Scientist: The starting design is a 66-residue minibinder: MFVAYSIAKKILRALARKGLIPKKHLKEYIQWLKDNKDENGEVDFKKFLSFLAEVMKKYKAEDFNQ

Its target is a Uma2 family endonuclease from Cyanophyceae: MITGNYELAEHRVICKNVSWQIFEQLLTELGEDRSTRLAYDDGTLEIMTPLGPHENNNRFIERLIGAIADELNLTIKTFGSLTLKRETRLKGAEPDSCYYLQNEPLVRHKQTINLDHDPPPDLVLEIDITSGSLDKRPIYAALGVPELWRYNGQKL

Backbone model:
């Protein structure tokens, strides 16, 4: 039990023995206008709800990346959270943030991304203040994302 | 992913000009780059970004307490 001045940054629930079909039904029923983020790996489902500290850290890193991109004259396209998934690999996730740099020209004018027809993000950011999260490295590897950054509120 | 020392130093100077990190400690931050560059004259970009995040948090805290 944490006491004193600590503040919870996110809630996570882990459900096991969840079929891919149930995962897809959840995505459909919850819709796109929500704060929750889902991740799925071969029967294991994580539902994460970000709170203030989680969101503040997400914005902080995003601003830092933006300032560096501006300084380097790099064109960057960001999507907030996208649902990235591959049924054939039974893996999916909705990152806290994702960034297109090298692949930016290919998605420059798109509003949504479908990995069957579009390239994956060049970089994914995960904010993880609370320990015990589902390991996202195998998920993003299967989705073709070359770079995953995990920020714990202090270090990447 | 790696960044050349010269580029990382340029980034530090630019962030200082923008007021995102304190100018008066710039020599210390450049020393950090020297201490953390590898045999190829490069710095791990993720490690560099983590360092910048720490510096910016500390700078905001000092401003708040003054």
């Amino acid at each position: 039990m944490i006491t004193g001045n600590y503040e919870l940054a996110e809630h996570r629930v882990i459900c096991k023995n969840v079929s891919w079909q149930i995962f897809e039904q959840l995505l459909t029923e919850l819709g796109e206008d929500r704060s929750t983020r889902l991740a799925y790996d071969d029967g294991t489902l994580e539902i994460m709800t970000p709170l203030g500290p989680h969101e503040n850290n997400n914005r902080f890193i995003e601003r830092l990346i933006g300032a560096i991109a501006d300084e380097l004259n790099l064109t960057i396209k960001t999507f907030g959270s996208l649902t990235l998934k591959r049924e054939t690999r039974l893996k999916g996730a909705e990152p806290d943030s994702c960034y297109y740099l090298q692949n930016e020209p290919l998605v420059r004018h798109k509003q949504t991304i479908n990995l069957d027809h579009d390239p994956p993000p060049d970089l994914v950011l995960e904010i993880d203040i609370t320990s015990g999260s589902l390991d996202k490295r195998p998920i993003y590897a299967a989705l073709g994302v070359p770079e995953l950054w995990r920020y714990n509120g202090q270090k990447l | 992913m790696f960044v050349a020392y010269s580029i990382a130093k340029k980034i530090l100077r630019a962030l200082a000009r923008k007021g995102l990190i304190p100018k008066k400690h710039l020599k210390e931050y450049i020393q950090w780059l020297k201490d953390n560059k590898d045999e190829n004259g490069e710095v791990d970009f993720k490690k560099f970004l983590s360092f910048l995040a720490e510096v910016m948090k500390k700078y905001k805290a000092e401003d708040f307490n003054q």

How does the binder sit on it?

Colleague: It has no reliably predicted placement. All the structures and binding effects we discuss are inferred by computation, not observed.

Scientist: Take the binder replacement L20M. Is the prediction a stronger binder, a weaker one, or no change?

Colleague: Stronger, and this becomes the working design. The binder now has a defined position, with its loop residue M20 resting against R63 and A67 on a target helix. Methionine is longer and more flexible than leucine, which may help it reach that surface.

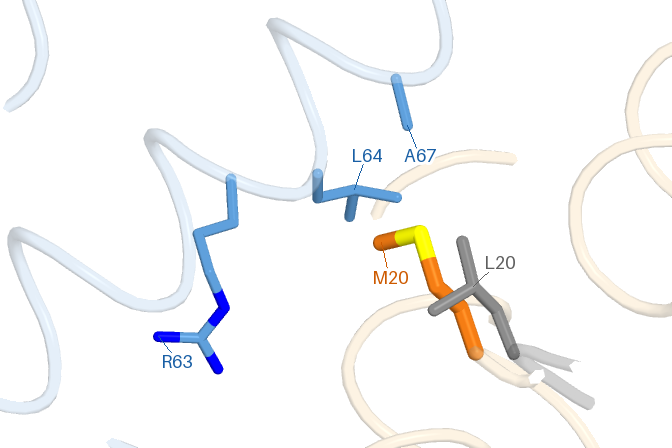
L20M near target R63, L64 and A67, with the old side chain in gray, the new one in orange and target residues in blue. Dashes in these pictures mark polar contacts in a single prediction; a bond that most other predictions lack is treated as absent in the text.

Scientist: How would you rate A53K, in the binder's third helix: helpful, harmful or neutral?

Colleague: Harmful to predicted binding, so alanine stays. Binder A53 lies against target F60, and with lysine the placement becomes uncertain. A long, charged side chain probably fits poorly against this aromatic surface.

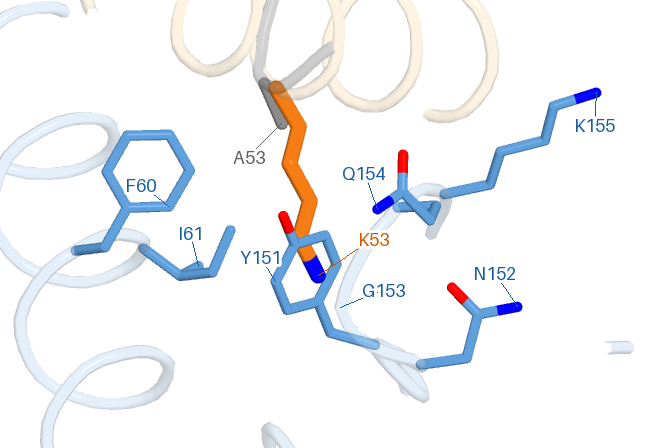
A53K laid onto the earlier design's pose, near target F60, I61 and Y151.

Scientist: If K46N went into that same helix, would the complex be more or less stable?

Colleague: Less stable, by prediction, and it is dropped. Binder K46 leans on target W149 and L156, whereas the asparagine design finds no dependable position. Lysine has a long hydrocarbon stem beneath its charge, and short, polar asparagine may be unable to supply that packing.

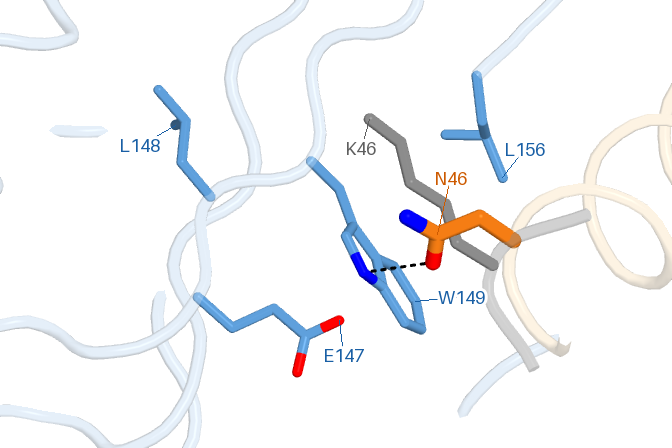
K46N beside target E147, L148, W149 and L156.

Scientist: Does K18Y, in the binder's first helix, improve binding?

Colleague: No, predicted binding gets worse, so lysine remains. Binder K18 only grazes target A67, yet tyrosine leaves the binding arrangement unresolved. The ring may be awkward to accommodate, but so faint a contact explains little.

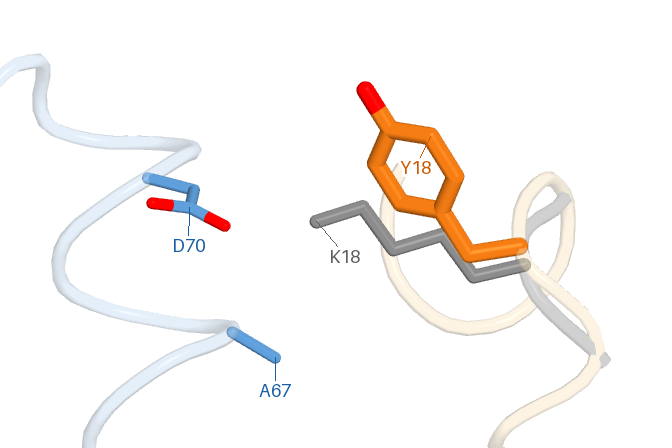
K18Y laid onto the earlier design's pose, near target A67 and D70.

Scientist: Where do L49V and S50Y together, in the third helix, belong: stronger, weaker or unchanged?

Colleague: Predicted binding is about unchanged, and neither is kept. Binder L49 touches target L64, W149 and L156, and the smaller valine loses L156. Binder S50 hydrogen-bonds to the backbone of target L156, while tyrosine packs against that residue instead. The new packing may offset the losses.

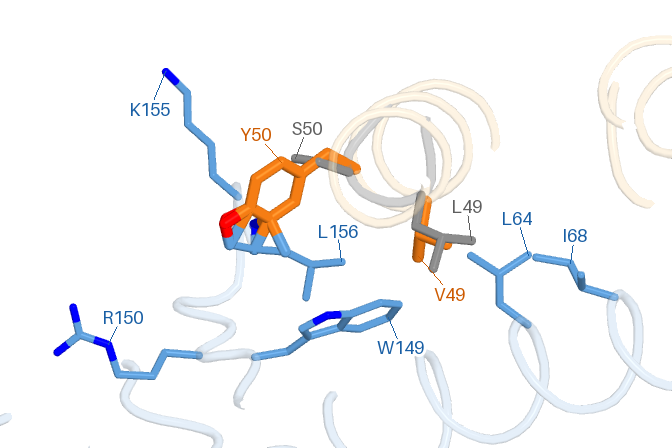
L49V and S50Y among target L64, I68, W149 and L156.

Scientist: Do M56L and K60Q, further along that helix, help, hurt or make no difference?

Colleague: They are predicted to hurt and are set aside. Binder M56 rests on target F60 and L64, while binder K60 sits near the similarly charged target R63. With both replacements, the placement is unreliable. Removing a repulsion ought to be useful, so leucine may fit poorly, but the pair doesn't isolate either effect.

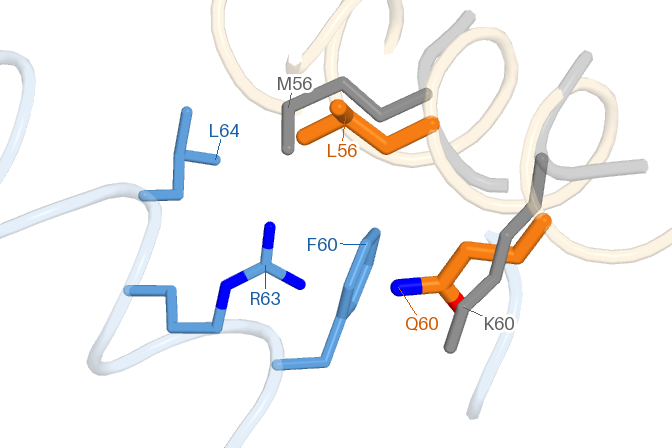
M56L and K60Q facing target F60, R63 and L64.

Scientist: Would the complex be more or less stable with M20L in the loop and S50E in the third helix?

Colleague: Less stable in the prediction, so the working design stands. Binder M20 meets target R63 and A67, and binder S50 bonds to the backbone of target L156. The new design has no clear placement. It restores the starting leucine, which could account for that, so glutamate's own effect is unknown.

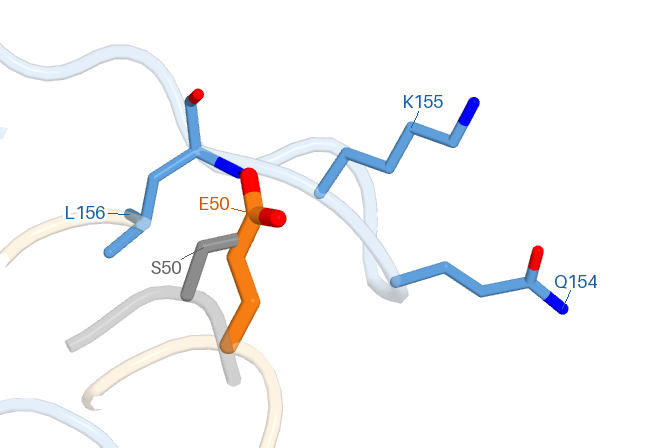
S50E near target Q154, K155 and L156.

Scientist: Does M1L, at the binder's N-terminus, improve binding when paired with S50R?

Colleague: No, it is expected to weaken, and both are discarded. Binder M1 brushes target E147 and binder S50 has its backbone hydrogen bond, but afterward no arrangement is trustworthy. Replacing the small serine may be the cost, though leucine could contribute.

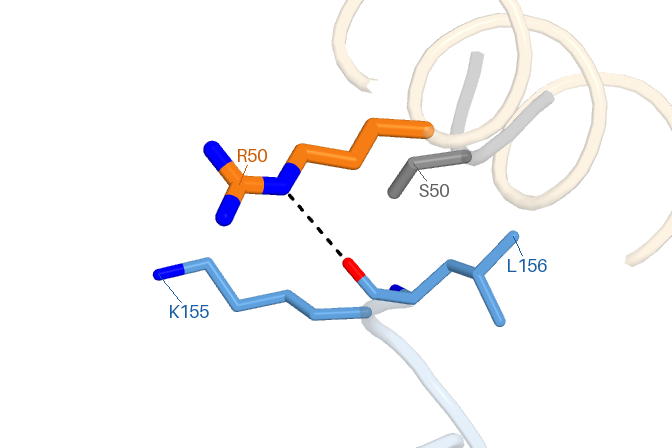
S50R beside target K155 and L156.

Scientist: How would you class K46R, in the third helix: stronger, weaker or no change?

Colleague: A stronger predicted binder, and the new working design. Arginine keeps lysine's packing against target W149 and L156 and adds a hydrogen bond to the L156 backbone. Binder K57 also trades packing on target G153 for contact with target F60 and a hydrogen bond to target Y151. Together with the asparagine result, this suggests that position 46 benefits from a long side chain with hydrogen-bond donors at its tip.

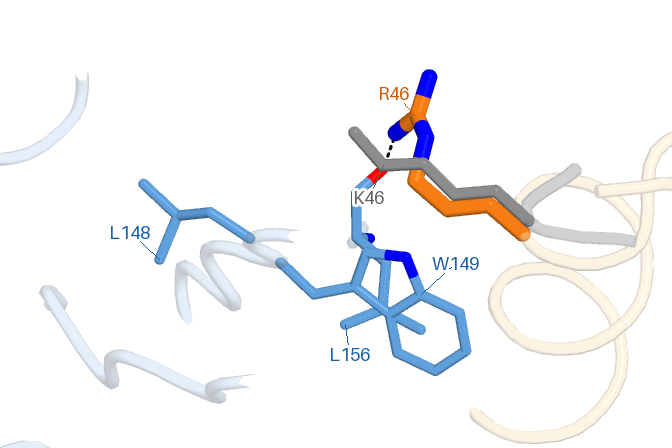
K46R alongside target L148, W149 and L156.

Scientist: What is your rating for K10R in the first helix with K60E in the third?

Colleague: They help predicted binding, and both carry forward. Binder K10 hardly reaches target E71, whereas arginine forms a salt bridge with it and hydrogen-bonds to its backbone. Binder K60 has no lasting contact by this stage, but glutamate lies against target F60 and pairs with target R63. Elsewhere, binder K18 gains target A67, and binder R46 leaves target W149 while bonding to the backbone of target L148. Complementary charge plausibly helps at both sites, though their shares can't be separated.

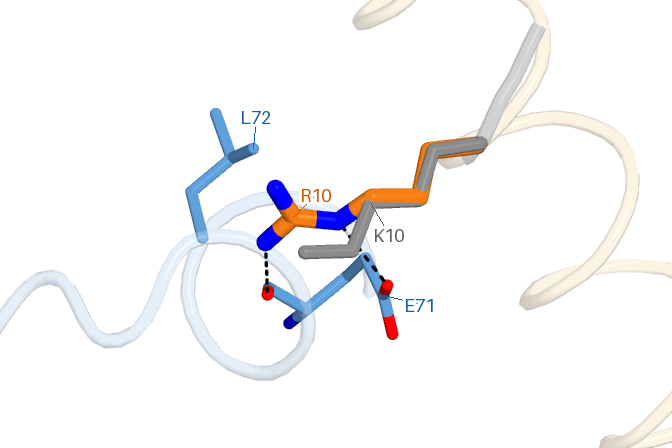
K10R next to target E71 and L72.

Scientist: With E54I in the third helix, is the complex more or less stable?

Colleague: About equally stable as modelled, so glutamate stays. Binder E54 skims target Q154, while isoleucine leans on target K155. Extra hydrocarbon beside this polar stretch of loop seems to offer little.

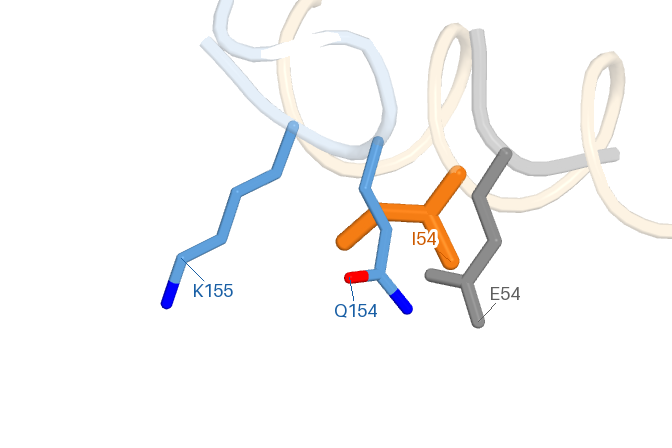
E54I beside target Q154 and K155.

Scientist: Does combining R10H and E54Q improve binding?

Colleague: No, predicted binding is far worse, and neither is retained. Histidine touches and hydrogen-bonds to target E71 but lacks arginine's salt bridge. Glutamine bonds to the backbone of target Q154, and binder S50 gains target K155. Meanwhile, binder K18, M20 and E60 lose their packing on target A67, R63 and F60, respectively. Histidine is shorter than arginine and mostly uncharged, so the missing charge pair is a likely contributor.

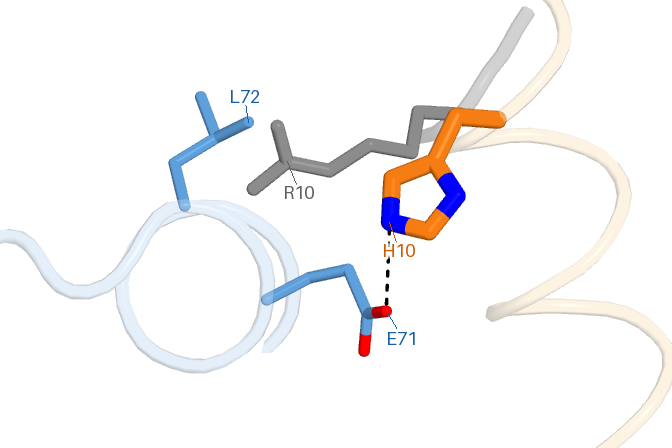
R10H next to target E71 and L72.

Scientist: Take I7D in the first helix and E42M in the binder's second strand. Stronger, weaker or unchanged?

Colleague: Stronger, by prediction, and both join the working design. Binder I7 only brushes target L72, while aspartate sits against it. Position 42 has no persistent target contact before or after. Binder I11 gains target E71, and binder R46 regains target W149 and bonds to the L156 backbone. However, binder R17 loses its salt bridge to target E71, and binder K18 and M20 lose target A67 and R63, respectively. These mixed shifts don't clearly explain the gain.

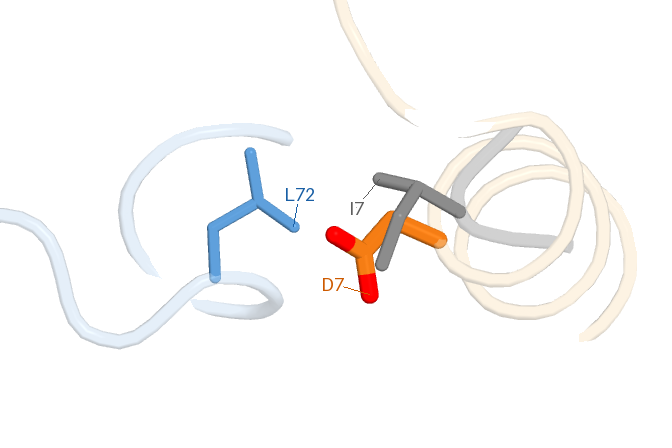
I7D beside target L72.

Scientist: Are M56E and K57R, in the third helix, helpful, harmful or neutral?

Colleague: Harmful to computed binding, so they are left out. Like lysine, binder R57 hydrogen-bonds to target N57 and rests on target F60. Glutamate at 56 keeps target F60 and pairs with target R63, but gives up methionine's contact with target L64. Binder E60 also pairs with that arginine, and binder M20 gains target R63 and L64, yet binder L49 and L52 lose target I68 and L64, respectively. The salt bridges apparently don't repay the lost hydrophobic packing.

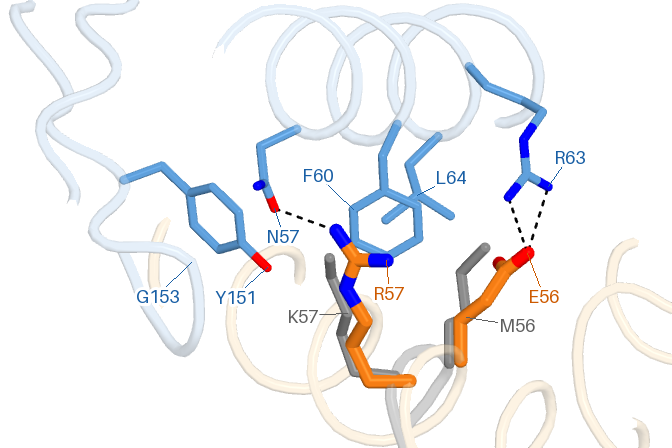
M56E and K57R among target N57, F60, R63 and L64.

Scientist: Would K23E, in a binder loop, make the complex more or less stable?

Colleague: Predicted stability is about the same, and lysine stays. Neither side chain holds onto the target. Binder E60 gains a salt bridge to target R63, with no evident benefit overall.

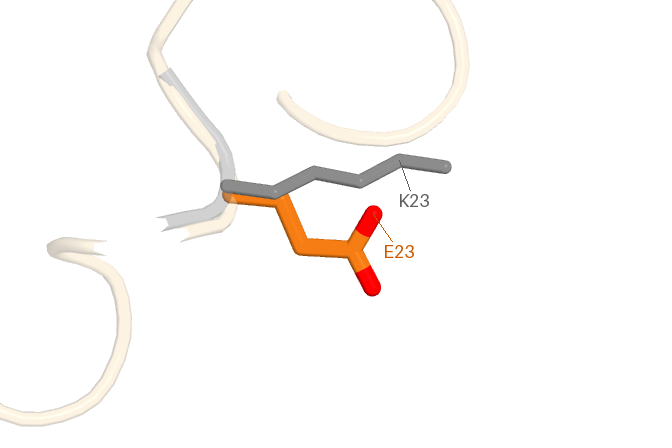
K23E, with no target residue near enough to be drawn.

Scientist: Do M20F in the loop and A53Y in the third helix improve binding?

Colleague: No, they make predicted binding much worse and are dropped. Phenylalanine keeps methionine's contact with target A67 and adds R63. Tyrosine keeps alanine's contact with target F60, adds I61 and Y151, and hydrogen-bonds to target N57. But binder K57 loses its own bond to that asparagine, and binder S50 loses both its packing and its backbone bond to target L156. The bulky rings may gain their contacts by displacing others.

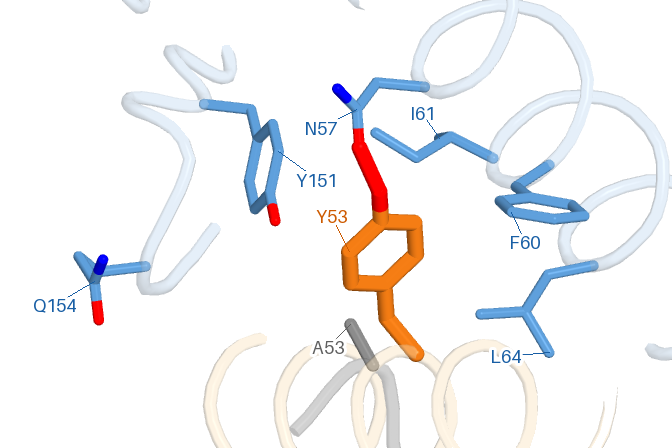
A53Y among target N57, F60, I61 and Y151.

Scientist: Which category fits L49M with M56I, both in the third helix: stronger, weaker or no change?

Colleague: Stronger in the prediction, making this the working design. Methionine at 49 retains target L64, I68 and W149 while giving up I61 and L156. Isoleucine at 56 covers target F60 and L64, as methionine does. Binder R17 recovers its salt bridge with target E71, and binder K57 bonds to target Y151. Since the replaced residues gain no partners, a subtler change in fit may be responsible, and neither can be credited alone.

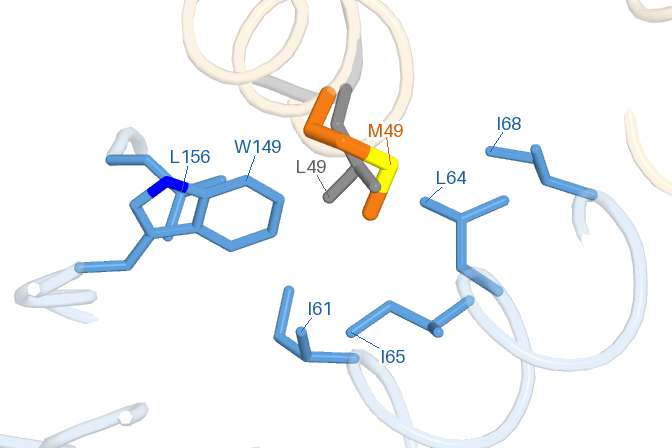
L49M among target I61, L64, I68, W149 and L156.

Scientist: And how do A53I and K58E, in that helix, rate?

Colleague: Roughly neutral for predicted binding, so neither is adopted. Isoleucine adds target I61 and L156 to alanine's contacts with target F60 and Y151, and position 58 has no steady partner either way. Binder M49 loses target I68, and binder S50 again loses its hold on target L156, so gains and losses may cancel.

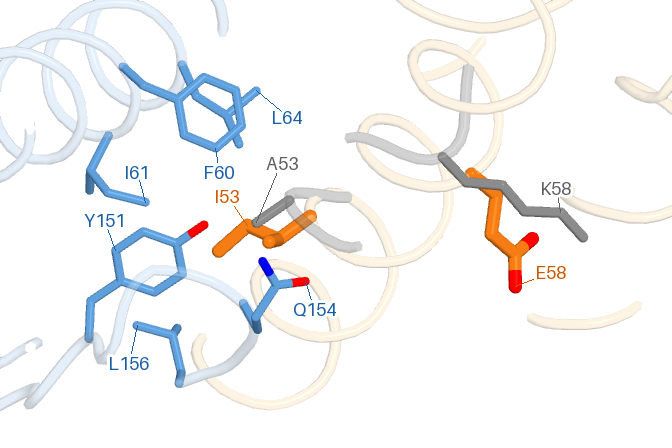
A53I and K58E, shown with target F60, I61, Y151 and L156.

Scientist: Which design comes out best overall?

Colleague: The one carrying I7D, K10R, L20M, E42M, K46R, L49M, M56I and K60E: MFVAYSDAKRILRALARKGMIPKKHLKEYIQWLKDNKDENGMVDFRKFMSFLAEVIKKYEAEDFNQ

It is predicted to bind far better than the starting design, with a confidently modelled interface.

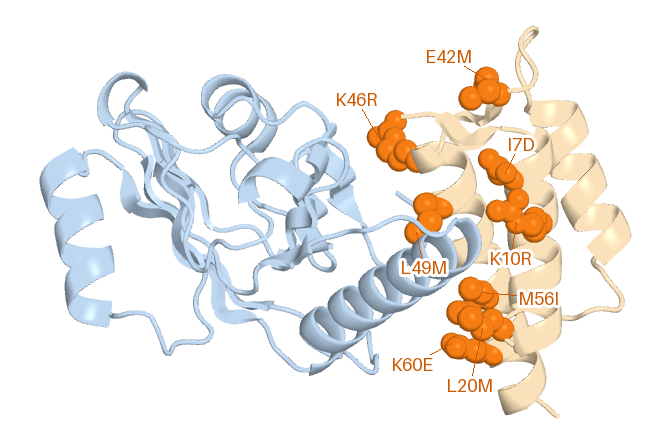
The whole final complex, with the target in pale blue, the binder in pale orange and side chains that differ from the start as orange spheres.

Scientist: So what does this target want from a binder?

Colleague: The predictions favor hydrophobic coverage of target F60, L64, I68 and W149. The binder's third helix supplies it through F45, M49, L52, A53 and I56, supported by I11 and L15 from the first helix. Around that patch, binder A14 meets target E71, binder D7 meets target L72, and binder M1 meets target L123 and E147.

They also favor positive charge facing target E71, provided by binder R10 and R17. Long, basic side chains suit binder position 46, against target W149 and L156, and position 57, which hydrogen-bonds to target N57, Y151 and the G153 backbone. A small serine at binder position 50 reaches the backbone of target L156. Methionine at 20 helps early, and glutamate at 60 arrives in a favorable pair, though neither is among the final design's steady contacts.

The predictions argue against lysine at binder position 53, asparagine at 46 and tyrosine at 18. More tentatively, because the replacements come in pairs, they discourage removing the charge at 10, putting a charge at 56, or placing aromatic rings at both 20 and 53. They favor preserving the hydrophobic packing and the polar contacts around it over adding new contacts at their expense.